# Minibinder design against a Pseudomonas DUF7683 domain-containing protein

Target sequence: MKHYITGYNIGEDAQVFKVRLPLQLAELREIMQWPDDSYCVYDNELDDNQARKIGKLSGIELPDKLDFFLTTESD

Starting binder sequence: QSIYELFLKFQSFEMRKLKSRVPKAVLNGKYSEDFIDEIGEEVKEVFKKNAKFPSDSKTKELLKNITKEEAKKAVKEMIKELKKLQ

The two are predicted to dock like this:
Amino acid sequence: MKHYITGYNIGEDAQVFKVRLPLQLAELREIMQWPDDSYCVYDNELDDNQARKIGKLSGIELPDKLDFFLTTESD
Amino acid sequence: QSIYELFLKFQSFEMRKLKSRVPKAVLNGKYSEDFIDEIGEEVKEVFKKNAKFPSDSKTKELLKNITKEEAKKAVKEMIKELKKLQ
């Protein structure tokens, strides 16, 4: 599985940001507070605190004024 | 293709935001018949708004004619699946 942070301008269908995360599922589960790993395959919008934690742990600078999602792609 | 399968696959920004509210509601135990009613109405409206985009005539017809109850059924099915994981 590959995990990404994806970003959209508010109200736009066009994705404008996508970066692969170096985080493992266990780290993401802790940040998202999922009761089960399978939650990762659903649509997960990030609140500001979750996005900040992901950015800090990943060493990724997140653009301002985007809506962020945690996106998981399976093979 | 069922409404639920379309609901899961639909990737417009509006739909992704709506769908993302469902896992949060299940995690927090903050879903009700009013929540399902609200989300179902919004899901129905997003599908109808986008009915022109699929190339398949069967899918166009399905999205154009979707009822609130069909949309609510898809939301309830997602809740049911997520609750199995708790």

All structures and binding effects here are computed estimates, and none has been tested experimentally.

## Helix 2 and the loop before it

Round 1 swaps F13G in helix 2 of the binder, where the phenylalanine rests against target Y8, G11, E12, D13, D67 and F69 and hydrogen-bonds to D13 through its backbone. The predicted consequence for complex formation is a large loss. No reliable bound arrangement emerges. In this sequence, glycine may give up more packing than the remaining contacts can make up for.

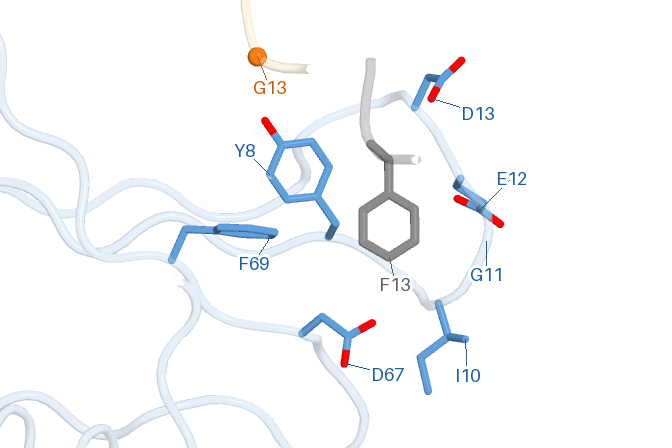
F13G laid onto the parent's pose near target Y8, D13, D67 and F69, with the old side chain gray, the new one orange and target residues blue. Throughout, dashed lines are the polar contacts of just the one model drawn; a bond that most other predictions lack is treated as absent in the text.

Round 2 makes S12R at a binder loop serine that only grazes target D13. The predicted binding verdict is much worse. The model cannot place the binder with confidence. Arginine might have paired with the aspartate, so the contacts leave this loss unexplained.

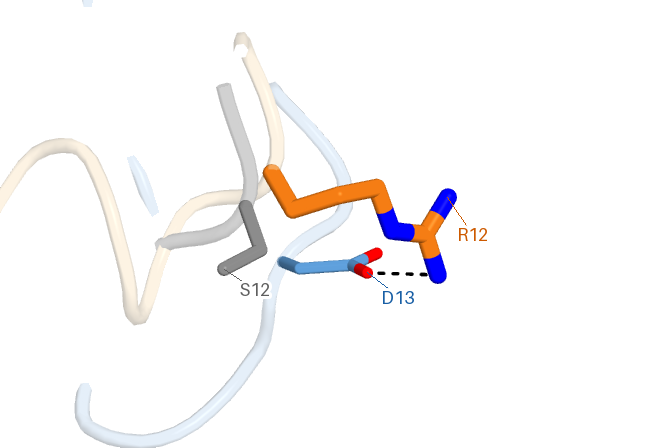
S12R beside target D13.

Round 3 tries P23Y, replacing a helix 2 proline that lies against target Y39. Once the swap is made, the modelled interaction is severely undermined. With no dependable pose to inspect, one guess is that the long, rigid aromatic side chain does not fit the space beside Y39.

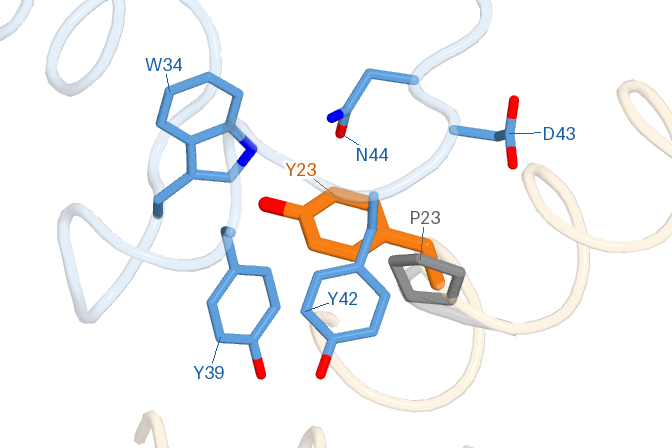
P23Y laid onto the parent's pose, with target W34, Y39, Y42, D43 and N44.

Round 4 combines K19R+L62M. Binder K19 forms a salt bridge with target D43, while L62 in helix 4 has no lasting contact with the target. Were the binder to take on both, the expected result would be a loss of binding. The pose becomes uncertain even though arginine keeps the positive charge, and neither swap can be singled out.

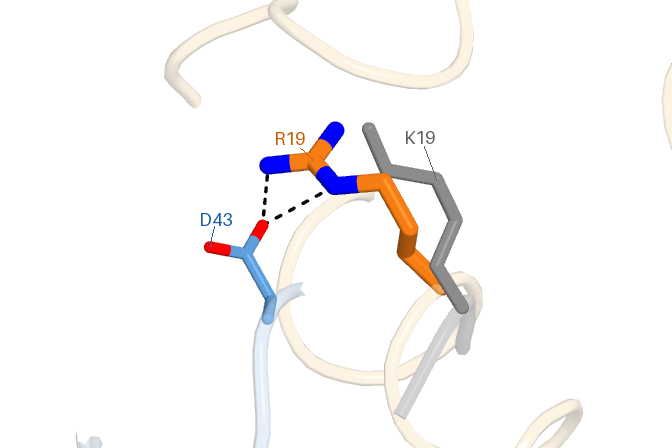
K19R next to target D43.

## Helix 5 and the charged face of helix 2

Round 5 pairs K19A+L85F, changing the lysine that meets target D43 and the helix 5 leucine that touches target D36, S38 and Y39. This variant is predicted to bind far worse, and it finds no convincing position on the target. Alanine cannot form the salt bridge and phenylalanine may crowd its site, so either could be responsible.

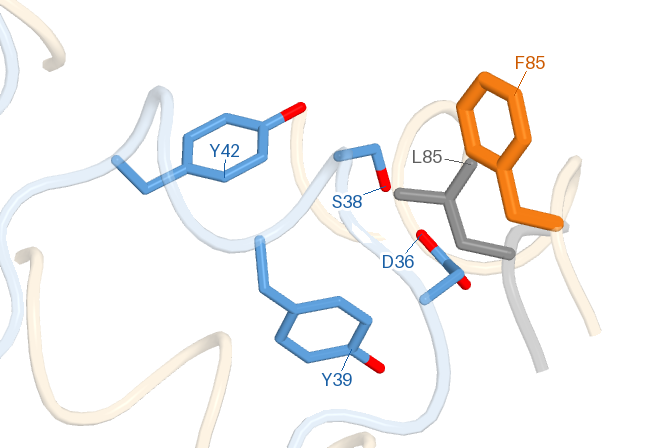
L85F among target D36, S38, Y39 and Y42.

Round 6 makes L85A alone, shortening the same leucine beside target D36, S38 and Y39. The computed effect on complex formation is a heavy loss. No trustworthy pose remains. A methyl group probably cannot reach the surface that leucine covers, suggesting that this contact matters despite lying near the binder's C-terminus.

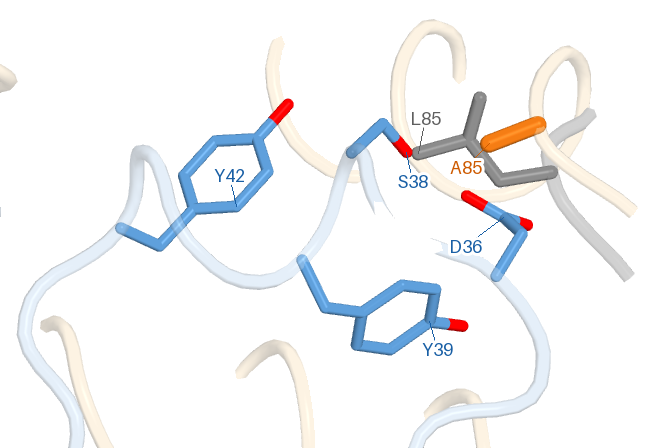
L85A with target D36, S38, Y39 and Y42.

Round 7 tests K17L in helix 2, where the lysine forms salt bridges with target E45 and D67. In the prediction, binding is greatly worsened. The binder's placement is unresolved. The likely cause is that leucine offers these carboxylates neither a countercharge nor a hydrogen bond.

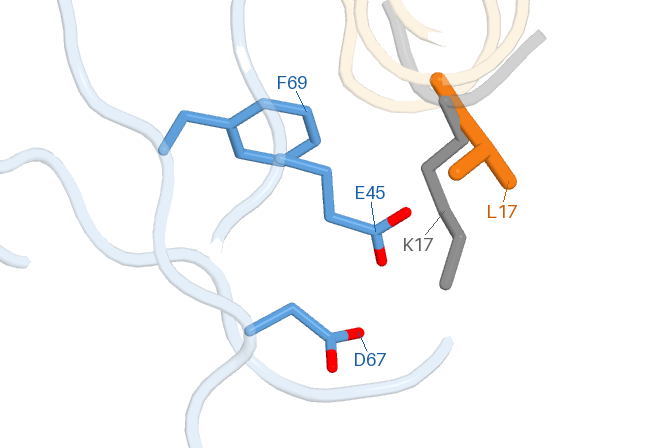
K17L facing target E45, D67 and F69.

Round 8 introduces L82Y at a helix 5 leucine that nestles against target Y39 and Y42. With tyrosine in place, the predicted interaction is badly weakened, and no clear binding mode appears. Aromatic rings can pack well together, but a site that accommodates leucine may lack room for a longer ring with a polar tip.

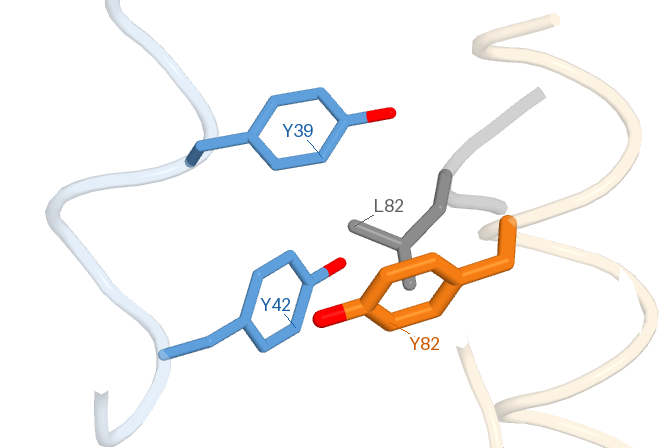
L82Y beside target Y39 and Y42.

## Position 27 and other sites on helices 2 and 5

Round 9 brings L27H+E81I. Binder L27 in helix 2 contacts target P35 and Y39, and E81 in helix 5 just brushes target Y42. Adopting the pair would be expected to cost a great deal of binding. The modelled complex is unreliable. Histidine may be too polar for the proline and tyrosine rings, though its effect cannot be separated from that of E81I.

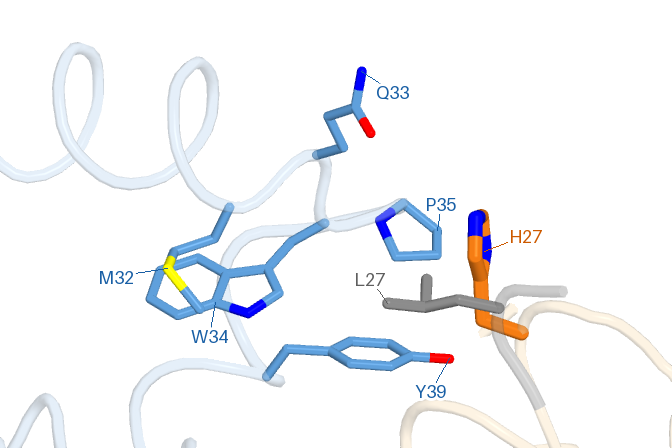
L27H near target M32, Q33, W34, P35 and Y39.

Round 10 joins E14L+L27E. Binder E14 has only a glancing contact with target D13, and L27 again starts against target P35 and Y39. The variant binds much less well in the model, with no settled pose. A carboxylate plausibly suits those rings poorly and may be repelled by this acidic target, but E14L could also contribute.

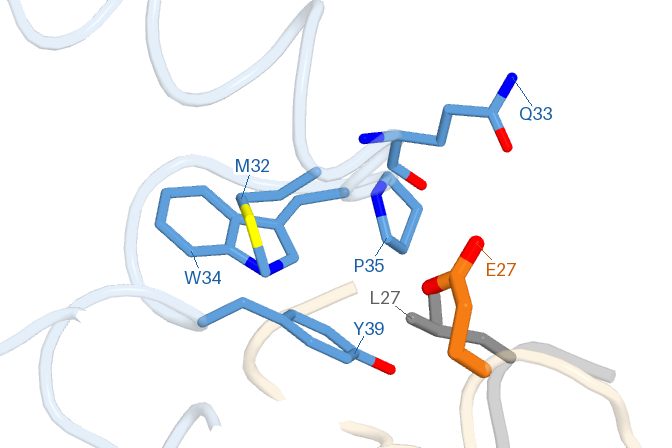
L27E laid onto the parent's pose, near target M32, Q33, W34, P35 and Y39.

Round 11 makes R16K+L82A. Binder R16 hydrogen-bonds to target Y8 and T71, lies against F69 and forms a salt bridge with D43, while binder L82 contacts target Y39 and Y42. The predicted consequence for the complex is a steep loss, and no credible pose results. Lysine lacks arginine's flat, multi-donor head group and alanine offers little packing surface, so either swap may be costly.

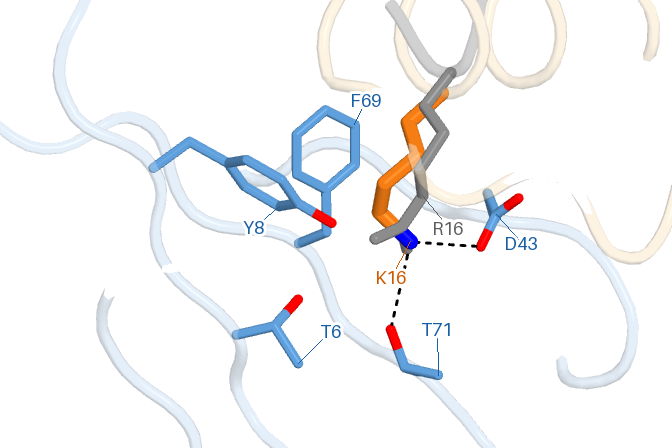
R16K among target T6, Y8, D43, F69 and T71.

Round 12 tries L27M, another replacement for the leucine against target P35 and Y39. The computed binding verdict is an improvement, and this becomes the parent sequence. Methionine keeps those contacts and also reaches target Q33 and W34, while binder S20 gains contact with target N44. A longer, flexible nonpolar side chain probably follows this loop's surface better than branched leucine does.

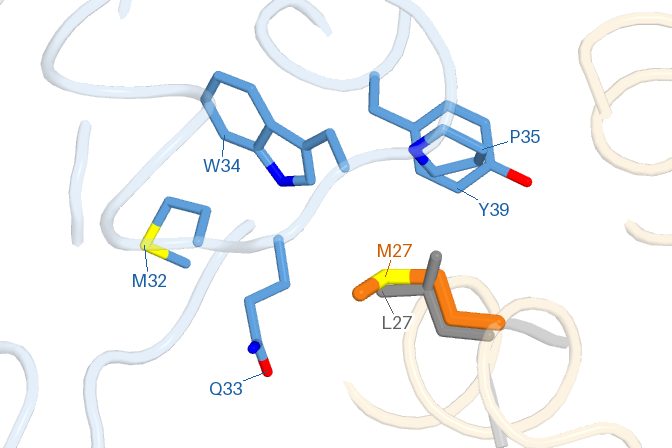
L27M with target M32, Q33, W34, P35 and Y39.

## Beside target D13

Round 13 makes F13K, replacing the ring that rests against target Y8, G11, E12, D13, D67 and F69. Once lysine is in, the predicted interaction is strengthened, and the parent sequence now carries L27M+F13K.

The lysine still touches target Y8, D13, D67 and F69 and retains the backbone hydrogen bond to D13. It adds a salt bridge with D67 and hydrogen bonds to the backbone of N9 and E12. Binder S20 also trades its packing against target D43 for hydrogen bonds to the backbone of D43 and E45. The gain may reflect polar groups here that a phenyl ring cannot satisfy.

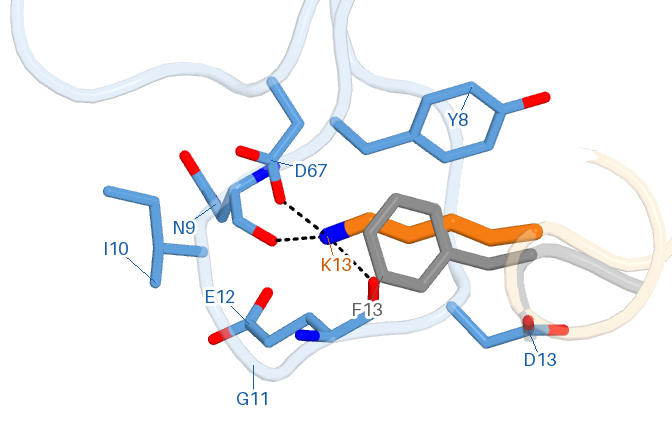
F13K among target Y8, N9, E12, D13 and D67.

Round 14 combines K13G+P54E. Binder K13 has the packing, salt bridge and hydrogen bonds just described, while P54 sits in a loop with no persistent target contact. Were the binder to take on both, the model would expect better binding. The pair is carried into the parent sequence alongside L27M.

G13 loses the side-chain contacts but hydrogen-bonds to target D13, including backbone to backbone. Binder Q11 and E14 gain backbone hydrogen bonds to target Y8 and D13 respectively, and binder S12 settles against D13. E54 makes no steady contact. Glycine may let this stretch of main chain approach more closely, but neither swap is isolated. The same glycine fares very badly in round 1, so its effect apparently depends on the surrounding sequence, which now includes M27 and E54.

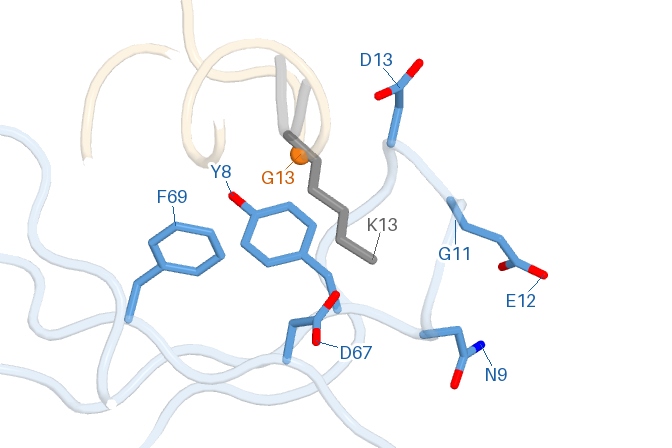
K13G near target Y8, E12, D13, D67 and F69.

## The surface around target Y39 and Y42

Round 15 tests L85N at the leucine touching target D36, S38 and Y39. The variant is predicted to bind worse and is not kept. Asparagine stays against D36 and hydrogen-bonds to S38, but loses Y39. Binder K17 and S20 gain packing with target D67 and D43 respectively. However, S20 loses its hydrogen bonds to the target backbone, and binder L82 loses its backbone bond to Y39. As with alanine, the likely cost is reduced nonpolar contact, which the new polar bond does not repay.

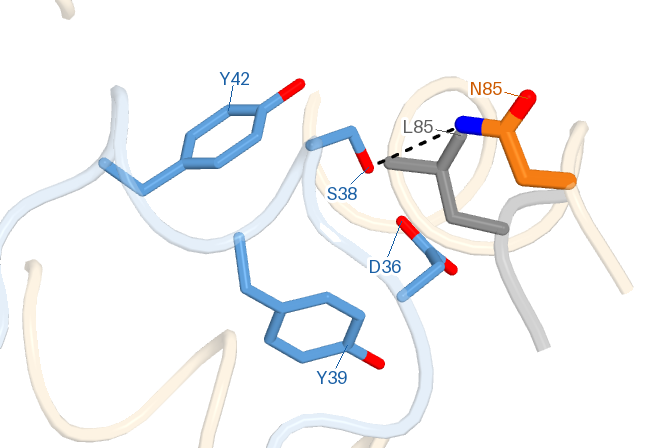
L85N beside target D36, S38, Y39 and Y42.

Round 16 swaps M78F in helix 5, where methionine leans on target Y42. The modelled consequence for complex formation is a major loss. The binder no longer has a well-defined pose. A rigid ring may be unable to fit where methionine can bend around the tyrosine.

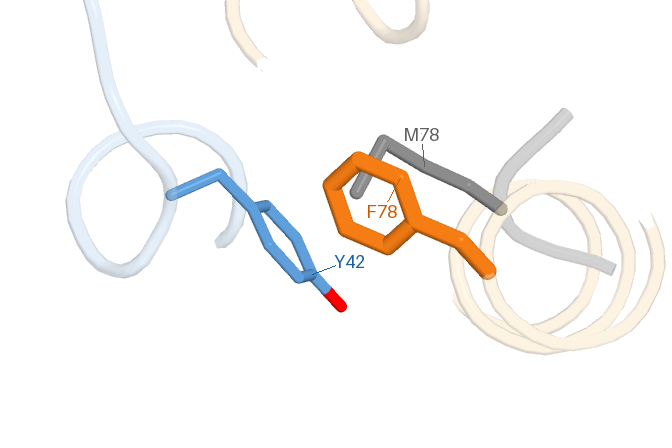
M78F next to target Y42.

Round 17 makes P23L at the proline against target Y39. Predicted binding holds about steady, and the parent sequence stays unchanged. Leucine keeps Y39 and adds target Y42, while binder K17 and Q86 gain packing with target D67 and P35 respectively. Hydrogen bonds from binder Q11 to target Y8 and binder R16 to target T6 disappear, so gains and losses may cancel. The site seems to accept a moderate aliphatic side chain more readily than tyrosine.

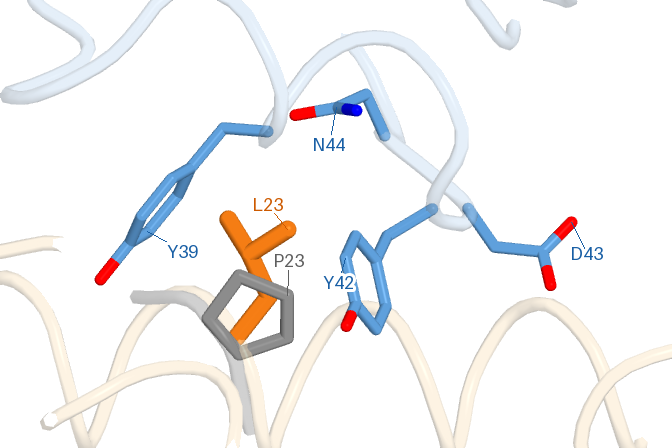
P23L with target Y39, Y42, D43 and N44.

## The interface as a whole

The best design comes from round 14 and differs from the start by F13G+L27M+P54E. It has a confidently modelled interface and is predicted to bind far better than the starting binder.

Final binder sequence: QSIYELFLKFQSGEMRKLKSRVPKAVMNGKYSEDFIDEIGEEVKEVFKKNAKFESDSKTKELLKNITKEEAKKAVKEMIKELKKLQ

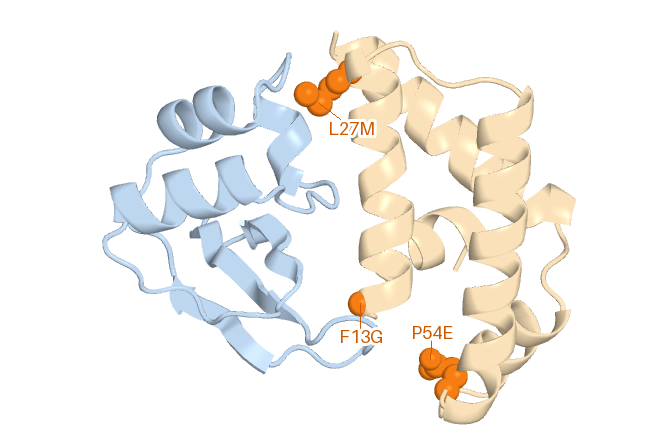
The final complex, with the target pale blue, the binder pale orange and side chains that differ from the start as orange spheres.

The predictions favor positive charge on helix 2 opposite the target's acidic residues: binder R16 and K19 toward D43, and K17 toward E45 and D67. R16 also hydrogen-bonds to target T6, Y8 and T71, and binder S20 and K24 bond to the target backbone at E45. The evidence for keeping lysine is most direct at position 17, since positions 16 and 19 change only in paired swaps.

Near target Y8 and D13, the predictions favor hydrogen bonding. Lysine at binder position 13 provides it through its side chain as well as its backbone. Glycine, with main-chain bonds from positions 11, 13 and 14, does well only in the background containing M27 and E54.

Around target P35, Y39 and Y42, the favored side chains are nonpolar and non-aromatic: methionine at binder positions 27 and 78, leucine at 82 and 85, and proline or leucine at 23. The models argue against the aromatics tried at 23, 78 and 82, alanine or asparagine at 85, leucine at 17 and arginine at 12. Polar or charged residues at 27 also look best avoided, although that evidence comes only from paired swaps.